# Designing a minibinder against NAD(P)H dehydrogenase subunit J

A protein surface that mixes hydrophobic and charged side chains poses a double problem: a partner must cover the oily parts without burying charges unpaired. The site considered here, on NAD(P)H dehydrogenase subunit J from Bacillota, sets leucines and aromatic rings beside acidic and basic residues. All structures and binding outcomes below are predictions, with no measured affinity behind them.

Target sequence: MPGSSIPSTVIDGLKDKFPAIEVSENLTITVPEAELLSFMRELRDNPDYDFNFLTNLTAVDYPDNFTVIYNLVSFKYGYTLMAKVNLGKDEPAVSSLTSLWGSADWQEREVYDLFGIIFTGRHNLTRILLEDGFAGYPLRKDFQWVGGRE

Starting binder: ELPEEFIFLNSSIRKNSQLDTKEEKIEKLVDYFRSRGIDARPKRLKDDYYIVFNYRFGGGDIFRIIRFDSD

Here is the predicted structure of the unmutated complex.
């Protein structure tokens, strides 16, 4: 996974403000689920960061967890940032980012539709690709095609 | 007493409920999306599998690449 392209001073400032974040060698930032919305709001609203574009929101089903992955751009400074949140598989949920970036709307619906990850604090979290009656979440590891699409 | 052949016949339903390989799972899913008119294609890089969606909005294309069944 490509990491972030931001100065070390920006990373250090983020660590000071959000001491629970973890930064990998390739500068991918792992954010605790409970801090995700406040972390993302700081990135958008602080004029020293000005991340005004969410380019990608997707997820991966790993053996022990789901991971939601976010790619952000600051055009003002030419920064790119990759963030991720790890979620347990029992009732996976994370705060919606639709209050911050409009592009989150359909991408969260896509992730919900395919993985069954709940994005909290938003309207209209409904399937966008699969029919309403479709049983299950087809990009989960435990999904099976059984007779009649159980 | 029930014969053992009868017991194996009763368990044959479990043989028909098999788990697909990653390749079989992704192809069935892609086929289902395509039958629904959704432009989906499988892609493989080394041992990693992806579904590539092409969404058509407002006169433009949006490509989404979603990792499938990661290790």
């Amino acid at each position: 996974m490509p990491g972030s392209s931001i100065p070390s001073t920006v990373i250090d400032g983020l660590k000071d403000k959000f001491p629970a974040i973890e930064v990998s060698e390739n500068l991918t930032i792992t954010v605790p689920e409970a801090e995700l919305l406040s972390f993302m709001r700081e990135l958008r609203d602080n004029p020293d960061y000005d991340f005004n574009f969410l380019t990608n929101l997707t997820a991966v089903d790993y053996p022990d967890n789901f991971t939601v992955i976010y790619n952000l751009v600051s055009f003002k400074y030419g920064y790119t940032l990759m963030a991720k949140v790890n979620l347990g598989k029992d009732e996976p949920a994370v705060s919606s980012l639709t209050s911050l970036w409009g592009s989150a709307d359909w991408q969260e619906r896509e992730v919900y539709d395919l993985f069954g990850i709940i994005f909290t604090g938003r309207h209209n979290l409904t399937r966008i690709l699969l029919e309403d009656g479709f049983a299950g979440y087809p990009l989960r590891k435990d999904f099976q095609w059984v007779g009649g699409r159980e | 007493e029930l014969p053992e052949e009868f017991i194996f016949l009763n368990s044959s339903i479990r043989k028909n409920s098999q788990l697909d390989t990653k390749e079989e799972k992704i192809e069935k899913l892609v086929d289902y999306f395509r039958s629904r008119g959704i432009d989906a294609r499988p892609k493989r890089l080394k041992d990693d599998y992806y579904i590539v969606f092409n969404y058509r909005f407002g006169g433009g294309d949006i490509f989404r690449i979603i990792r499938f069944d990661s290790d």

The model cannot place this 71-residue binder on the target with confidence, so its contacts are initially unknown. Each mutant is made from the best design so far and compared with it.

## The binder's second helix, strands and loops

The first mutant combines Phe33Asp in helix 2 with Asp69Gln in the C-terminal loop. It ranks lower and, like the start, has no reliable binding mode. Exchanging an aromatic ring for a charge may cost hydrophobic packing, but the two effects cannot be separated.

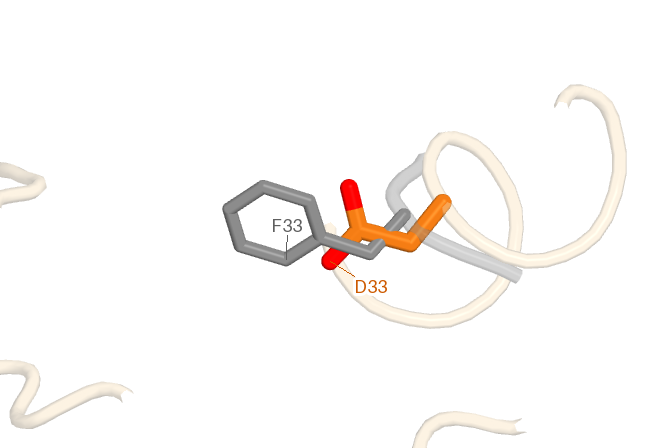
Phe33Asp, with the old binder overlaid on the new pose, the old side chain gray and the new one orange; target residues, blue in these close-ups, are too distant to appear. The close-ups each come from a single predicted structure, whose polar contacts are dashed; the text follows the consensus of the predictions, so the two can differ.

Ile51Ala shortens a side chain in strand 2, while Ser70Lys adds a positive charge to the C-terminal loop. The ranking is essentially unchanged, and the starting design is retained. Neither new residue keeps a consistent contact with the target.

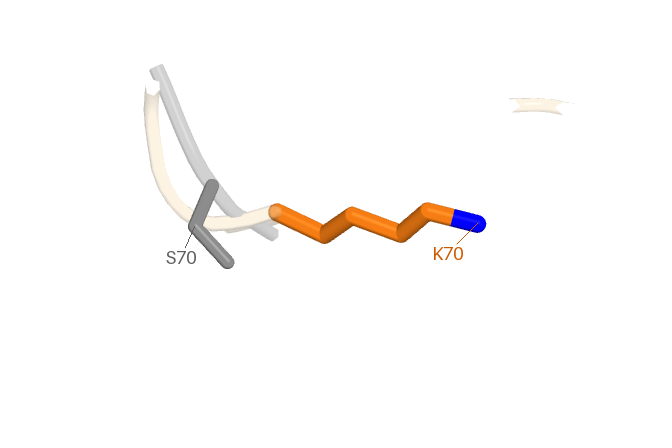
Ser70Lys, with the old binder overlaid on the new pose and no target residue near enough to draw.

Leu29Val trims helix 2, and Arg64Gln removes a charge from strand 3. By the model, this mutant is less likely to bind. Its placement remains uncertain, although valine's poor helix propensity could contribute.

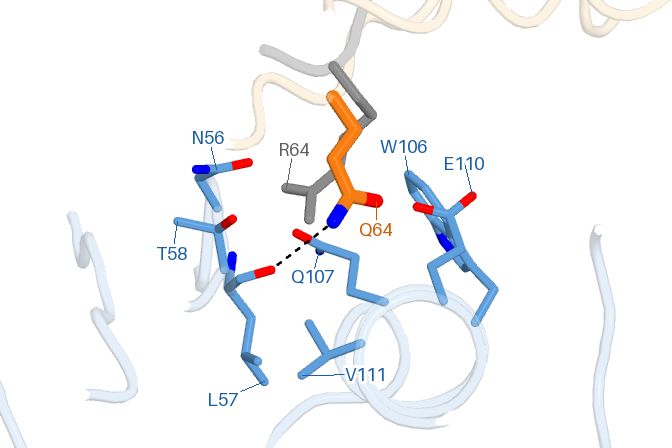
Arg64Gln with nearby target residues, including Asn56, Trp106, Gln107 and Glu110.

Leu29Ala cuts the same helix position back further, alongside Phe68Glu in the C-terminal loop. The result is a predicted loss, again without a dependable structure. Both substitutions remove hydrophobic surface, and either could be responsible.

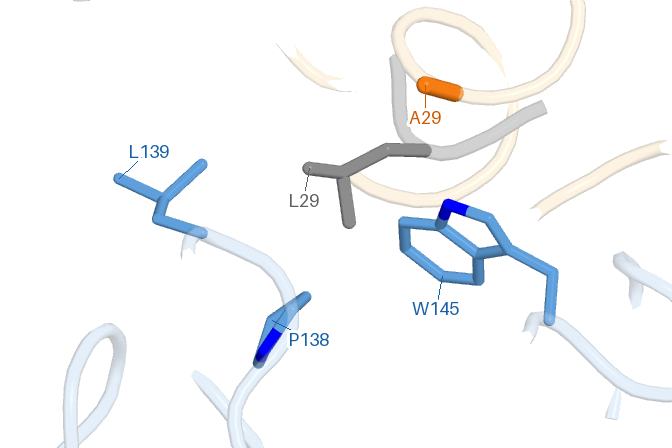
Leu29Ala with target Pro138, Leu139 and Trp145.

Leu19Ile moves a branch point in a loop side chain, and Tyr55Phe deletes a hydroxyl in strand 2. Conservative as they are, the pair ranks worse. No trustworthy contacts are available to explain why.

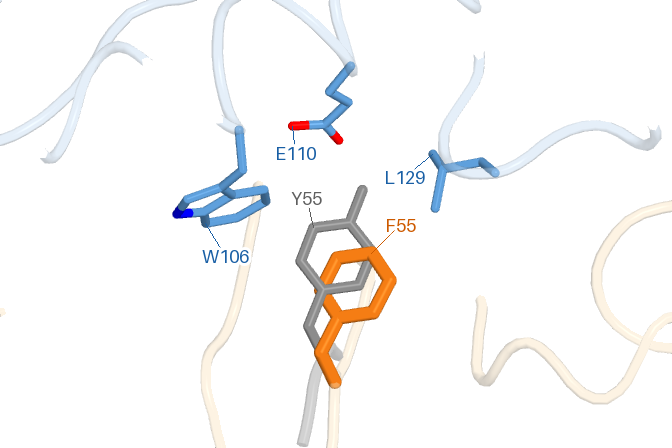
Tyr55Phe with target Trp106, Glu110 and Leu129.

Tyr32Trp enlarges a ring in helix 2 and is paired with Ser70Lys. This mutant ranks lower and has no settled position on the target. Ser70Lys was part of a neutral pair earlier, which casts suspicion on the tryptophan without isolating it.

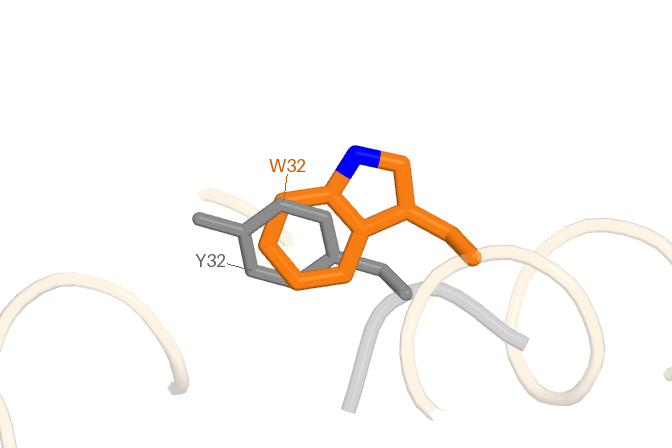
Tyr32Trp, with the old binder overlaid on the new pose and no target residue within drawing range.

Ile65Val removes a single carbon from a side chain in strand 3. The prediction hardly moves, and the binding mode stays unresolved. Both residues are β-branched and suit a strand, which may explain the indifference.

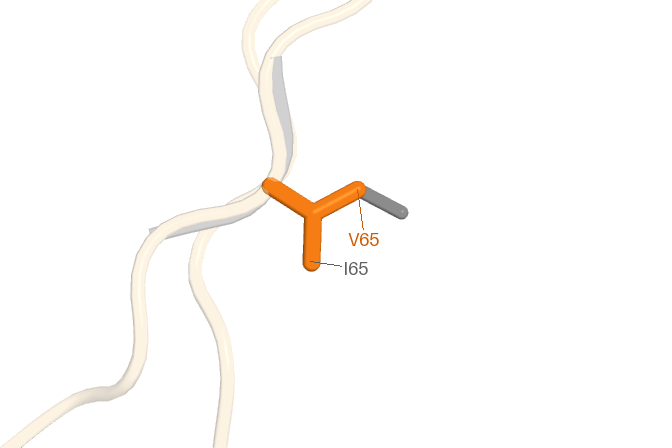
Ile65Val, with no target residue close enough to show.

Lys25Arg preserves a positive charge in helix 2, while Arg64Met removes one from strand 3. Together they are predicted to destabilize the complex, whose geometry is still uncertain. Both mutants lacking Arg64 have ranked lower, though each carries a second substitution.

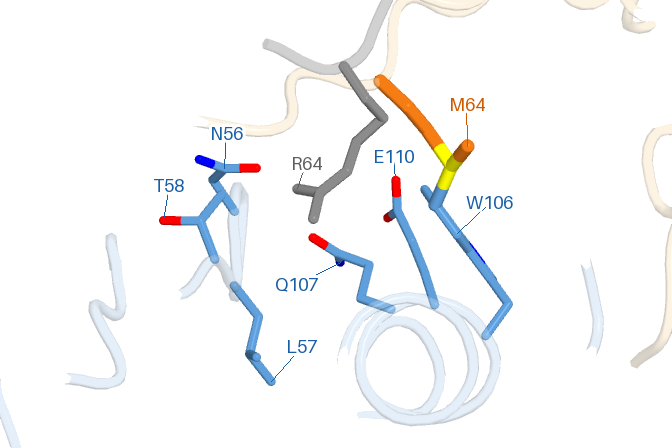
Arg64Met with nearby target residues, including Asn56, Trp106, Gln107 and Glu110.

Lys28Met, made alone in helix 2, keeps a long side chain but drops its charge. It ranks worse, so the starting sequence remains the best design so far. The amino group may matter, but no reliable structure shows how.

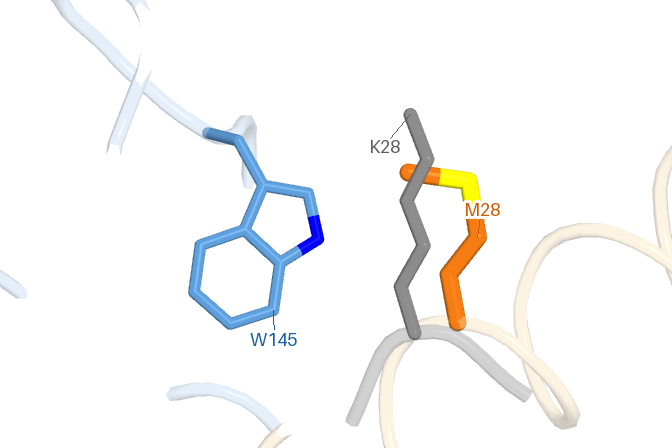
Lys28Met beside target Trp145.

## Strand 3 and the C-terminal loop

Arg67Pro replaces a flexible, charged residue of unknown contacts at the end of strand 3. The mutant ranks higher and becomes the best design so far. The model now places the binder confidently, with Pro67 resting against target Val60. Proline restricts the backbone and offers a small nonpolar ring, so it may both orient the following loop and suit the valine.

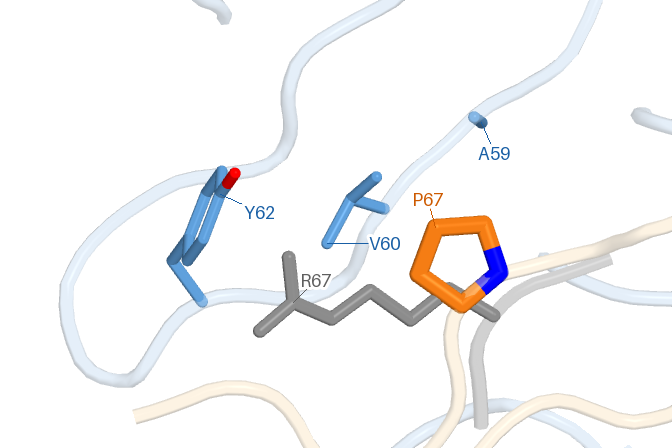
Arg67Pro with target Ala59, Val60 and Tyr62.

On this background, Ile65Lys and Phe68Tyr alter two residues that have no persistent contact with the target. The pair brings a predicted gain and is carried forward. Tyr68 now lies against target Leu139, binder Leu29 gives up its contact with that leucine, and Lys65 remains unengaged. The new ring contact is a plausible cause, but lysine could help indirectly, and neither substitution is tested alone.

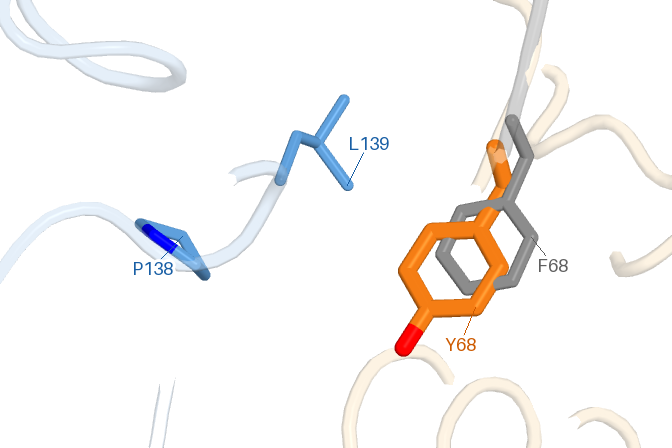
Phe68Tyr with target Pro138 and Leu139.

Asp69Pro changes a loop residue that forms a salt bridge with target Lys141. The mutant ranks far lower and is discarded. Confidence in the binding mode disappears. Proline cannot pair with lysine and may also distort the loop, so what suits position 67 does not transfer to position 69.

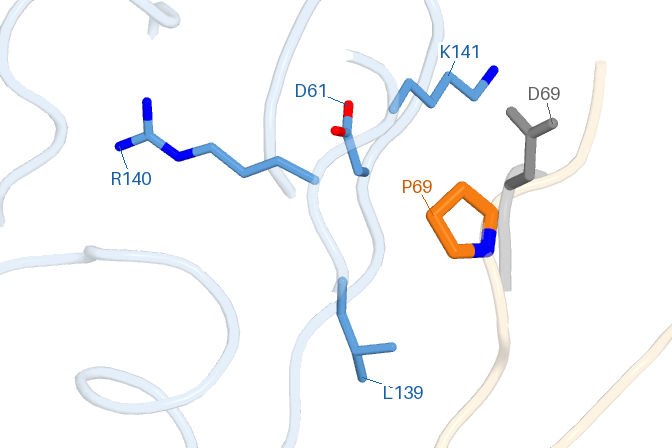
Asp69Pro with target Asp61, Leu139, Arg140 and Lys141.

## Contacts from helix 2 and strand 2

Arg36Gln and Tyr68Gln are made together. Binder Arg36, in helix 2, lies along target Glu131 and forms a salt bridge with it, while Tyr68 touches target Leu139. The predicted loss is large, and the model can no longer position the binder reliably. Glutamine supplies neither a positive charge nor an aromatic face, so either substitution, or both, could account for the loss.

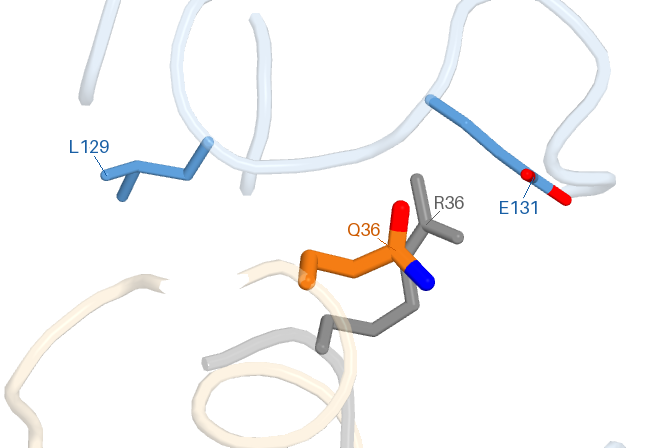
Arg36Gln with target Leu129 and Glu131.

Phe53Tyr adds a hydroxyl to a strand 2 ring that sits against target Leu114 and Leu129. By the model, this mutant is much less likely to bind, and it is set aside. No dependable complex remains to inspect. Leucine side chains cannot form hydrogen bonds, so the hydroxyl probably either crowds them or loses its water without gaining a partner.

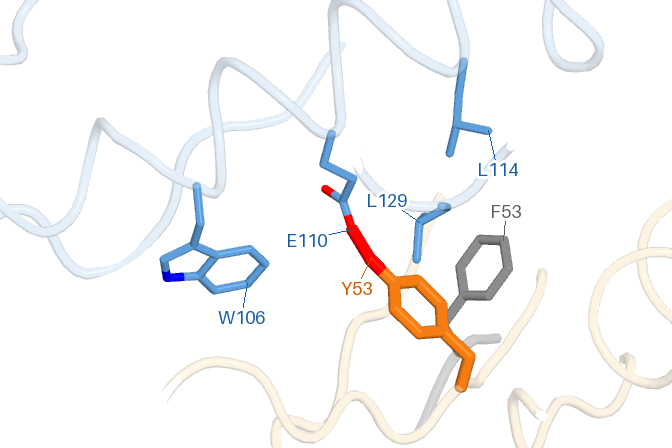
Phe53Tyr with target Trp106, Glu110, Leu114 and Leu129.

## Strand 3 and its neighbors at the interface

Lys28Glu reverses the charge of a helix 2 residue that lies against target Trp145 and Arg149. It is combined with Arg64Tyr. Binder Arg64 forms a salt bridge with target Glu110 and hydrogen bonds to Asn56, Gln107 and the Leu57 backbone, while pressing against Trp106, Gln107 and Glu110.

The mutant ranks much worse, has no secure placement and is dropped. Like glutamine and methionine, tyrosine lacks arginine's charge and array of hydrogen bond donors, which may explain why every mutant at position 64 ranks lower. Lys28Glu could contribute too, since Lys28Met alone was unfavorable.

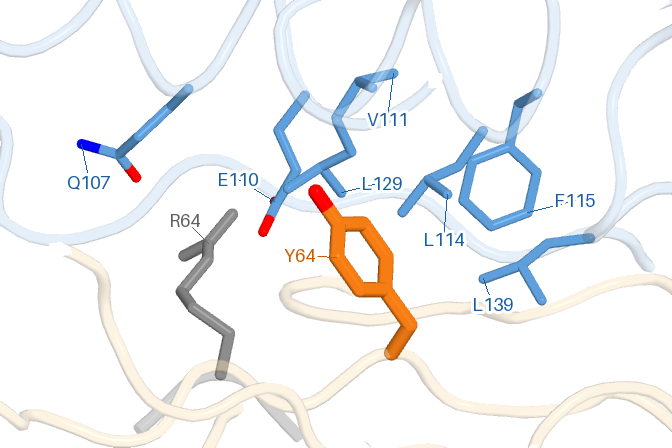
Arg64Tyr, with the mutant overlaid on the earlier design's pose, among target residues including Gln107, Glu110, Leu114 and Phe115.

Ile66Phe and Ser70Lys are introduced together. Binder Ile66, in strand 3, contacts target Phe115 and Leu139, while Ser70 touches target Tyr62 and makes a backbone hydrogen bond to Lys141. The pair is predicted to stabilize the complex and is kept.

Phe66 retains the isoleucine's contacts and also reaches target Thr58, Glu110 and Leu114. Lys70 preserves the serine's interactions and extends to target Val60. The larger ring probably fills its space more completely, while lysine's hydrocarbon stem may cover the valine. Credit cannot be divided, because the earlier Ser70Lys mutants had different partners and a different background.

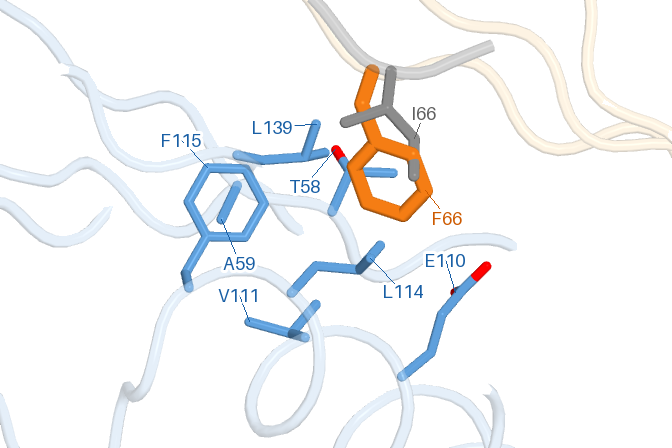
Ile66Phe among target residues including Thr58, Glu110, Leu114, Phe115 and Leu139.

## The assembled interface

This last mutant is the best design overall. It carries Ile65Lys, Ile66Phe, Arg67Pro, Phe68Tyr and Ser70Lys, ranks far higher than the start, and has a confidently predicted interface.

Final binder: ELPEEFIFLNSSIRKNSQLDTKEEKIEKLVDYFRSRGIDARPKRLKDDYYIVFNYRFGGGDIFRKFPYDKD

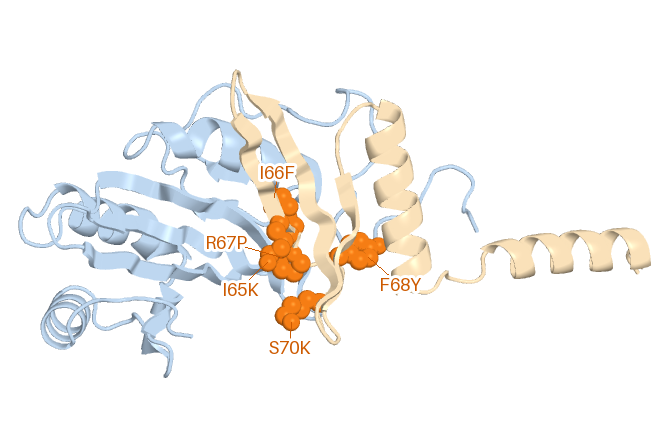
The final complex, with the target pale blue, the binder pale orange and the side chains that differ from the start as orange spheres.

## What the target wants from a binder

The predictions favor a hydrophobic center built largely from aromatic rings. Binder Phe66 meets target Leu114, Phe115 and Leu139, with Phe33 and Phe53 also on Leu114, and Ile51 and Tyr68 on Leu139. Along helix 2, Lys28, Leu29 and Tyr32 cover target Trp145. Binder Tyr55 lies against target Trp106 and Leu129 and hydrogen bonds to Glu110. Most of these residues are supported only by modelled contacts and paired substitutions; the preferences for Phe53 over tyrosine and Lys28 over methionine are isolated directly.

Around this center, the model favors complementary charges: binder Arg64 for target Glu110, Arg36 for Glu131, and Asp69 for Lys141. Target Val60 appears to suit proline at binder position 67, the single substitution that turns an uncertain complex into a confident one, with the stem of Lys70 alongside.

The predictions argue against a hydroxyl on the ring at position 53, proline at position 69, and methionine at position 28. With less certainty, they also discourage neutralizing Arg36 or Arg64, shrinking Leu29, and replacing the rings at positions 33 and 68 with smaller polar side chains.